The target is the probable RNA 3'-terminal phosphate cyclase-like protein of Arabidopsis thaliana: MVMMKKMKGSQSFRQRLLLSTLSSTPISIDEIRADETIPGLRPHEVNLLRLLEIVTDDAVVDINETGTRLKYKPGTIVGGKNLVHSCSLSRSIGYYLEPLLLLGLFGKKPLSIRLKGITNDPRDASVDTFRSTTLNIIKRFGVPAEDLELKIEARGVAPNGGGEVLLTVPNIKTLSAVHWVEEGMVKKIRGTTFSTRVTSDFEHSMRFAARGIFNNLLPDVHIFQDHRAGAQAGKSPGYGISLAAETTTGCFISADTTVSCERPDETGELDVEKKERSPAEDTGVEVASWLLQEIEKGGVVDSTHQGLLFLLCALSEQDVSKVRVGTLSPYAVETLRNIKEFLGVKFAIKPDPLTGTVILKCTGSGLINLSRKLS

The starting binder is a nanobody of 118 residues: EVQLVESGGGLVQPGRSLTLSCAASGFTFSSYAYGWYRQAPGKQRELVAAISGKSTLYADSVKGRFTISRDNAKNSIYLQMNSLRPEDTALYYCARGHKYLVTYFDYWGQGTQVTVSS

Backbone model:
Amino acid sequence: MVMMKKMKGSQSFRQRLLLSTLSSTPISIDEIRADETIPGLRPHEVNLLRLLEIVTDDAVVDINETGTRLKYKPGTIVGGKNLVHSCSLSRSIGYYLEPLLLLGLFGKKPLSIRLKGITNDPRDASVDTFRSTTLNIIKRFGVPAEDLELKIEARGVAPNGGGEVLLTVPNIKTLSAVHWVEEGMVKKIRGTTFSTRVTSDFEHSMRFAARGIFNNLLPDVHIFQDHRAGAQAGKSPGYGISLAAETTTGCFISADTTVSCERPDETGELDVEKKERSPAEDTGVEVASWLLQEIEKGGVVDSTHQGLLFLLCALSEQDVSKVRVGTLSPYAVETLRNIKEFLGVKFAIKPDPLTGTVILKCTGSGLINLSRKLS
Amino acid sequence: EVQLVESGGGLVQPGRSLTLSCAASGFTFSSYAYGWYRQAPGKQRELVAAISGKSTLYADSVKGRFTISRDNAKNSIYLQMNSLRPEDTALYYCARGHKYLVTYFDYWGQGTQVTVSS
């Protein structure tokens, strides 16, 4: 019997599965929401397990009748082309993109997969943020730029989705360690507005409001409109805005939001708390203000990308990575714990009193893609 | 009290050079970014150059001609302006701002006039 790592509770489910798979560590998770009115795994969590079965060979998934116990034996990461996955509508495609980006790097073959579902939702990073910011963070660790791409084929928002993206991820041998401590200064802001099954005037209003905040701040601001109609507009009305700031040293800091009528909760049920639709101008101001707050915190990534940054450092070659971040988010702290639990990588954490930021250092685990065929 | 005092402006002929200085006091100099802005009559104030730590940023109209620098020991910021043109005529302001944003300047000097004419 192979020794399984025993765990309890529903916390960190996505990261536990990701790290289990990357480290080839079987896991057993008990007491998944065992005391809740609706116990067990949520629809998006089960759907993630199905995605893992698509992109790996020989994974074993054993879930009890109530979904309160999971035994997971990770498979070999294969990747492949012409893959299709329908994501659960209880969370956005972004929920699945984060682990999938890392898994795809360490597959036998390059990954090309179509993901169907919700492209934009405030609970997860949007597909726009993945394209503008997340992929650029990953490329810093030595991933070939032209082979890592996310294409937005159709947009979809809660509750009915109907969006589609095509993700391509190169398979690599190793991730490079980084020395990434200089934020630089913001030199330009780029963004995308979108609208589905509503007037494109909402995009104009959001763009106008956001530019009103930025126009007196810096000259290089450009926000693209992406109005979708017909089959590319998904199945629900919505609109949103994604903004990214690029610095003089190549850092990207992002913020986004989406407006829709209703969202499924984590159980797959519709959120009964209806949110009144915000005026589009207020949405534009909100995201612009959020972007400025993330910039003010400092660090080479925004607070929502801290977890990914630490995962990349910990998976990299056995050399020292050194990164600067702003105040650690609760999710980032949880990520550091999971990294230590699965990879044995410890981060040295040192406040920088001159800037109010934090320096993190680690020696990477040295993950090597032994399945990758050399040319 | 936070103070930024510009000096070094004046009347110069096209093609000549001028150095602006900005003396800072009342705060920890090394904790901030600094910029030079200019405003011509009837126009909006525009960023000319900014510096934070070792990183610099220049408006396209002055790249290759102007150089921003700082001296932490003297709590001073400088703008070296070479190959001056009549369109550089403006009131030049020193500004203090957020270390990471060229545009979060919270204190401004009084300005020093630069006039470029033959």

The site combines target loops and helices. The loop from V181 to V186 offers an acidic E183 near the hydrophobic M185 and V186. The stretch from N215 to P219 adds L217 and L218, and a helix supplies L292, I295 and E296.

Numbering is sequential along each chain and follows no antibody scheme. Every structure here, like every gain, loss or tie, is a computational estimate rather than a measurement.

## Design 1: positions 31 and 54

With the binder swaps S to Y at position 31 in CDR1 and K to G at position 54 in CDR2, predicted binding stays equally poor. Neither this design nor the starting nanobody docks convincingly, so there are no reliable contacts to compare. Both swaps are dropped.

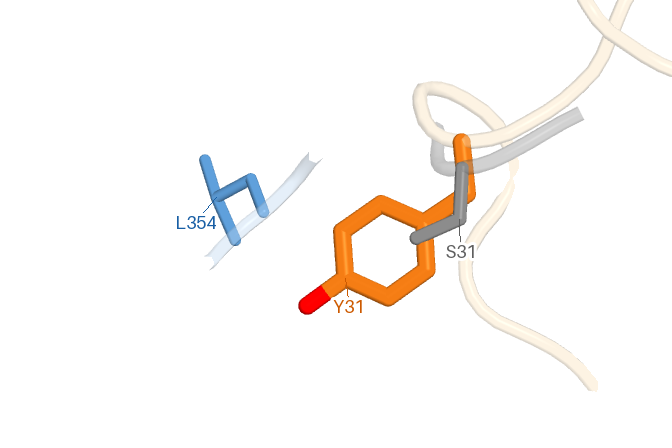
S to Y at position 31 is shown with target L354, with the old side chain gray, the new one orange and the target blue. Dashes in these pictures mark polar contacts in a single prediction; the text follows the consensus of the predictions, so the two can differ.

## Design 2: positions 54, 101 and 102

When K to G at position 54 is modeled with two CDR3 swaps, L to F at position 101 and V to I at position 102, the complex fares no better. The binder's placement remains uncertain, and the starting sequence stands.

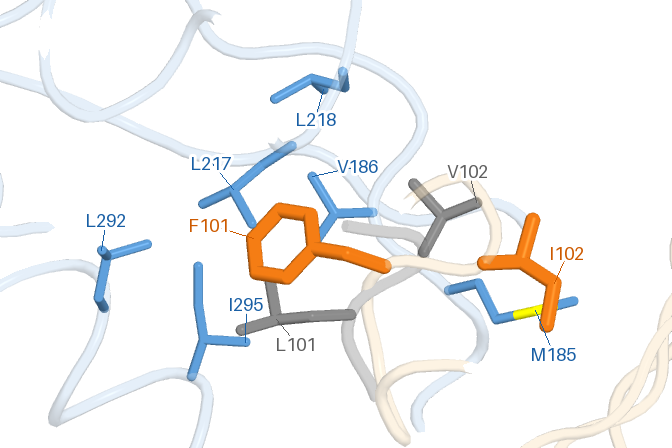
L to F at position 101 and V to I at position 102 appear with target M185, V186, L217, L218, L292 and I295.

## Design 3: positions 54 and 101

If the binder is given K to G at position 54 and L to W at position 101, it is predicted to bind better. Tryptophan offers more surface to bury, but the docking is still too uncertain to explain the gain. This becomes the best design so far.

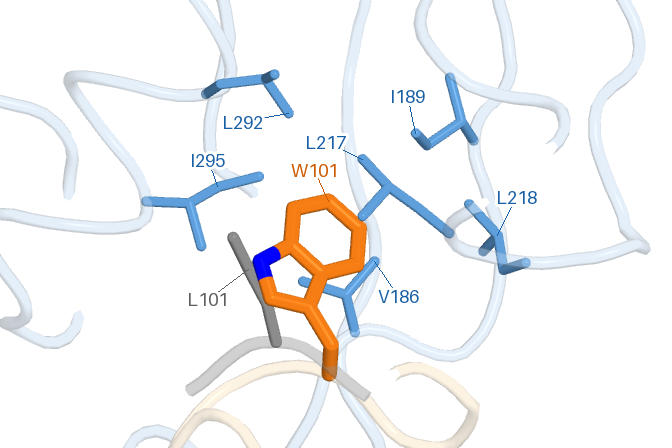
L to W at position 101 is drawn with target V186, I189, L217, L218, L292 and I295.

## Design 4: positions 57, 98 and 101

With L to I at position 57, H to R at position 98 and W to F at position 101, predicted binding is greatly enhanced, and all three carry forward.

A defined interface now appears. Binder F101 nestles among target V186, L217, L292 and I295, an aliphatic patch well suited to a nonpolar ring. Binder R98 lies against target L217, and I57 in CDR2 meets target M185. No swap can take sole credit, and F101 was not enough in design 2.

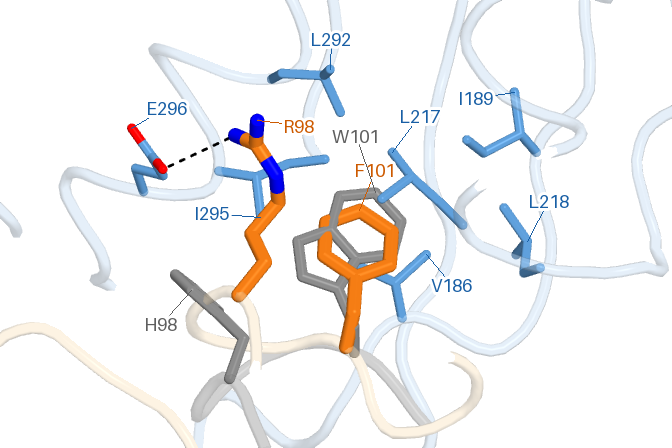
W to F at position 101 and H to R at position 98 appear with target residues including V186, L217, L292 and I295.

## Design 5: position 52

When S to A at position 52 is modeled, the complex is destabilized, so serine stays. Either CDR2 side chain touches target M185, which leaves the loss unexplained. Perhaps the hydroxyl helps shape the loop.

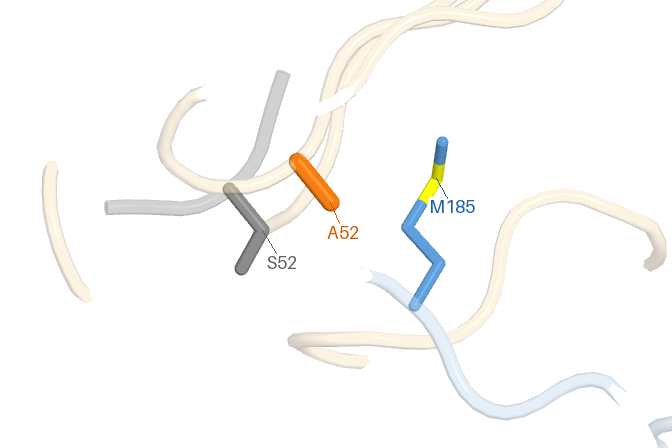
S to A at position 52 is shown beside target M185.

## Design 6: positions 97 and 103

Given G to D at position 97 and T to R at position 103, the binder is expected to bind worse, and neither swap is kept. Binder T103 rests on target L218 and P219, whereas arginine retains only P219. Position 97 makes no lasting contact either way, but replacing its glycine could strain CDR3, so either swap may be responsible.

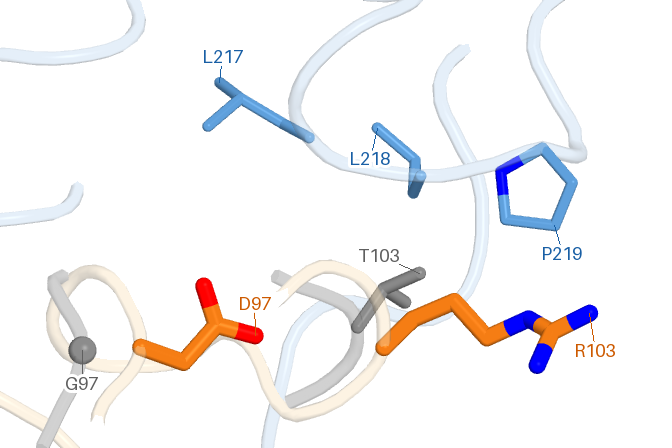
T to R at position 103 and G to D at position 97 appear with target L217, L218 and P219.

## Design 7: positions 52 and 57

With S to T at position 52 and I to L at position 57, computed binding is enhanced, and both carry forward. Both positions touch target M185 before and after. Adding a methyl group and moving a branch may improve the fit around that flexible methionine, though the contacts do not show how.

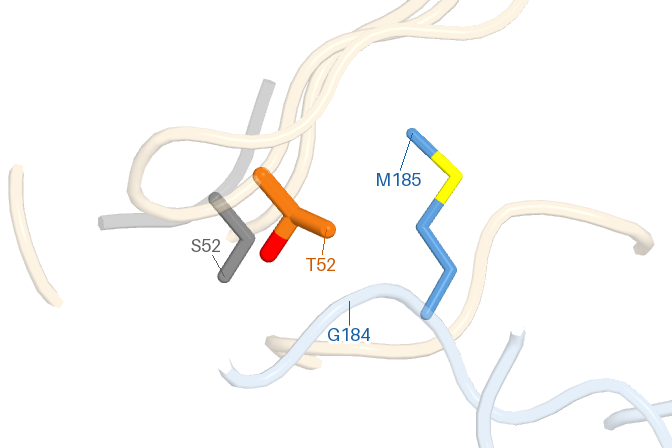
S to T at position 52 is drawn with target G184 and M185.

## Design 8: positions 103 and 105

When T to D at position 103 and F to M at position 105 are modeled, the complex is stabilized, making this the best design so far.

Binder D103 keeps threonine's contacts with target L218 and P219, and neither residue at 105 engages the target consistently. The additions lie elsewhere: binder R98 reaches target L292, and binder Y104 reaches target N215. That suggests the pair lets CDR3 settle more closely against the site.

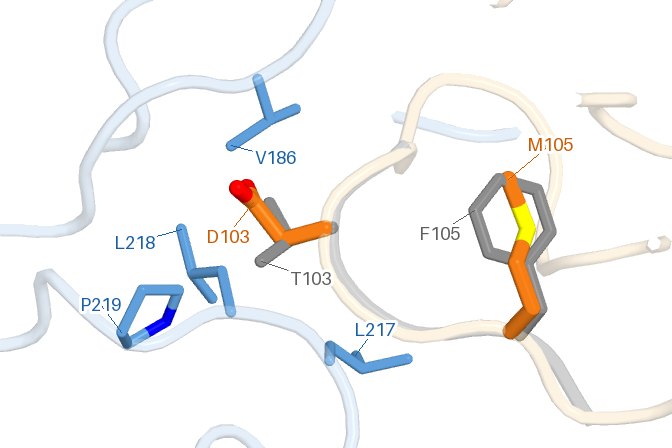
T to D at position 103 and F to M at position 105 appear with target V186, L217, L218 and P219.

## Design 9: position 30

If the binder is given S to W at position 30, it is predicted to bind about the same. Serine has no stable partner here, while tryptophan reaches from CDR1 to target T355 and G356. These small loop residues may offer a large ring little burial. The swap is dropped.

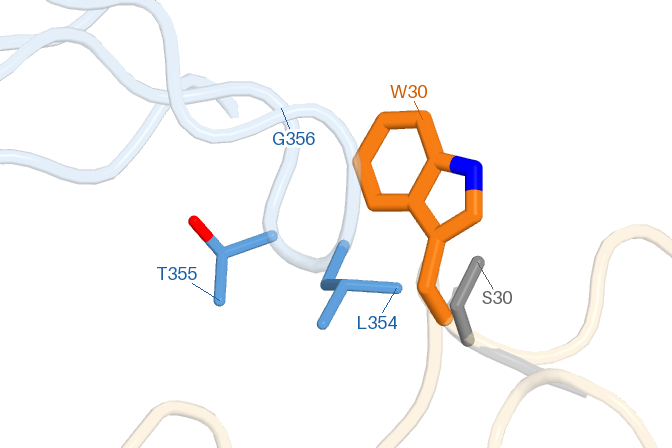
S to W at position 30 is shown with target L354, T355 and G356.

## Design 10: positions 34 and 57

With Y to L at position 34 and L to I at position 57, predicted binding is roughly maintained, and neither is adopted. Position 34 stays off the interface, and 57 still touches target M185. Binder G54 and S55 gain hydrogen bonds to target E183, but binder Y104 loses target N215, so the changes may offset each other.

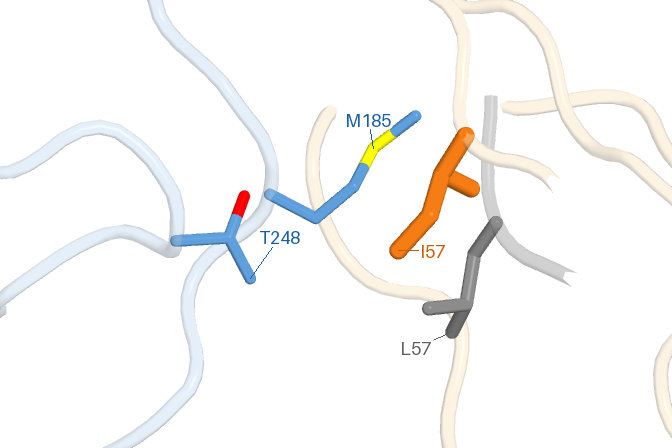
L to I at position 57 is drawn with target M185 and T248.

## Design 11: positions 57, 103 and 107

When L to I at position 57, D to T at position 103 and Y to V at position 107 are modeled, the complex is strongly destabilized. All three are discarded.

Binder T103 keeps target P219 and gains a hydrogen bond to the target's L217 backbone, but gives up L218. Binder I57 stays on target M185, joined by binder A50, while 107 has no persistent contact either way. A shift around 103 is a plausible cause, although these modest differences hardly explain so large a loss.

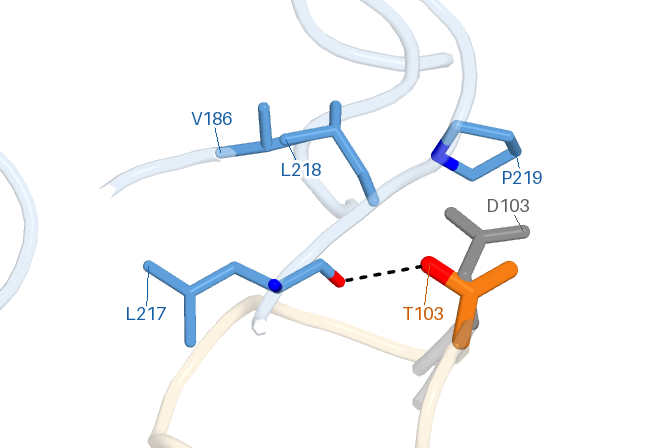
D to T at position 103 is shown with target V186, L217, L218 and P219.

## Design 12: position 52

Given T to S at position 52, the binder is expected to bind much as before, so the swap is not adopted. Serine keeps the contact with target M185, and binder G54 and S55 gain hydrogen bonds to target E183. In an apparently even trade, binder F101 loses target L218 and binder Y104 loses target N215.

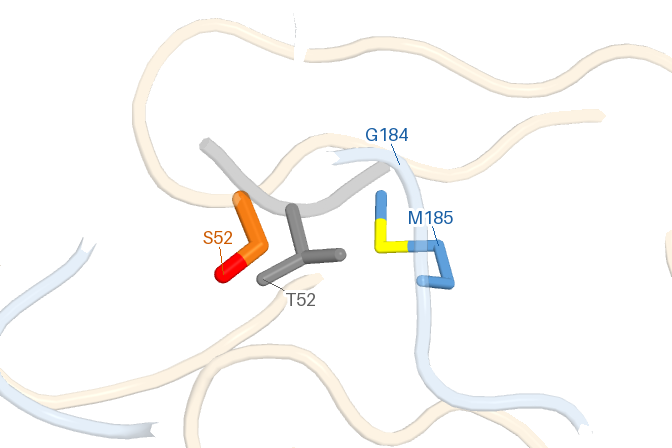
T to S at position 52 appears beside target G184 and M185.

## Design 13: position 107

With Y to V at position 107, predicted binding is about the same, and design 8 remains the best design so far. Neither side chain at this end of CDR3 holds onto the target, though binder Y104 again leaves target N215. This swap alone therefore seems unlikely to explain design 11.

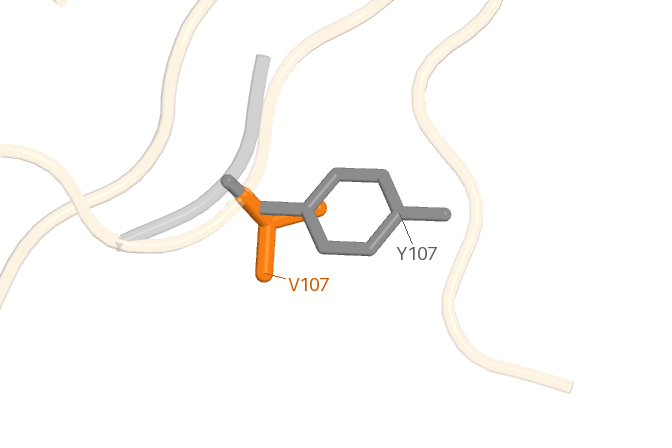
Y to V at position 107 is shown with no target residue near enough to draw.

## Design 14: positions 34, 52 and 107

When Y to L at position 34, T to S at position 52 and Y to V at position 107 are modeled together, the complex is stabilized, and all three are kept.

Positions 34 and 107 still lack regular target contacts, and 52 stays on target M185. Binder G54 and S55 gain their hydrogen bonds to target E183, this time while binder Y104 keeps target N215. Holding both may explain why swaps that brought no gain in earlier designs help in combination.

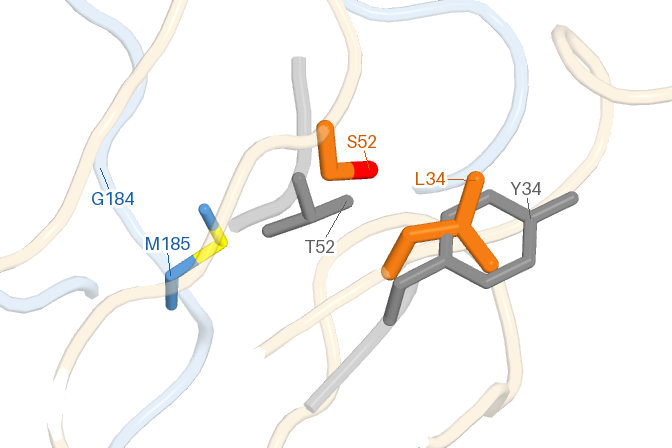
T to S at position 52 and Y to L at position 34 appear with target G184 and M185.

## The resulting nanobody

Design 14 is the best overall, with a confidently modeled interface and far better predicted binding than the start: EVQLVESGGGLVQPGRSLTLSCAASGFTFSSYALGWYRQAPGKQRELVAAISGGSTLYADSVKGRFTISRDNAKNSIYLQMNSLRPEDTALYYCARGRKYFVDYMDVWGQGTQVTVSS

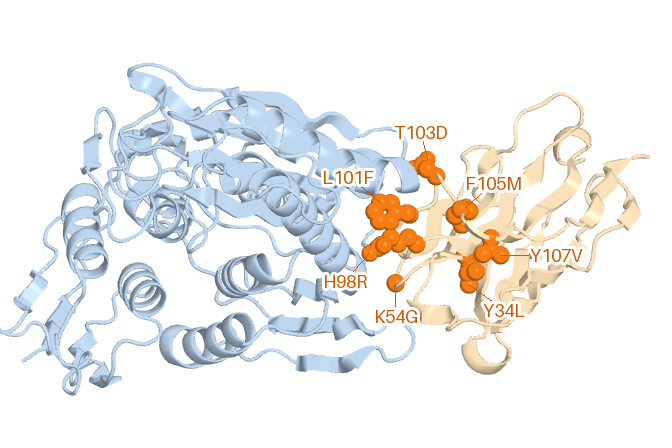
The final complex shows the target in pale blue and the binder in pale orange, with side chains that differ from the start as orange spheres.

## What this target wants

The predictions favor a CDR3 that covers the hydrophobic surface with aromatic rings: binder F101 against target V186, L217, L218, L292 and I295, and binder Y104 along target N215 to P219. Beside them, the binder's long R98 lies on target L217 and L292, and its short D103 on target L218 and P219. Binder K99 and Y100, never varied, hydrogen bond to the target backbone, at E296 and T355 for the lysine and V186 for the tyrosine.

In CDR2, the models favor a small hydroxyl side chain at 52 and an aliphatic one at 57, which join binder V102 around target M185. Binder G54 and S55 supply backbone and hydroxyl partners for target E183.

The predictions argue against alanine at 52, aspartate at 97 paired with arginine at 103, and threonine at 103 combined with I57 and V107. Extra bulk at 30 brings no predicted benefit. Binder positions outside the interface, such as 34, 105 and 107, are best judged in combination with those that touch the target.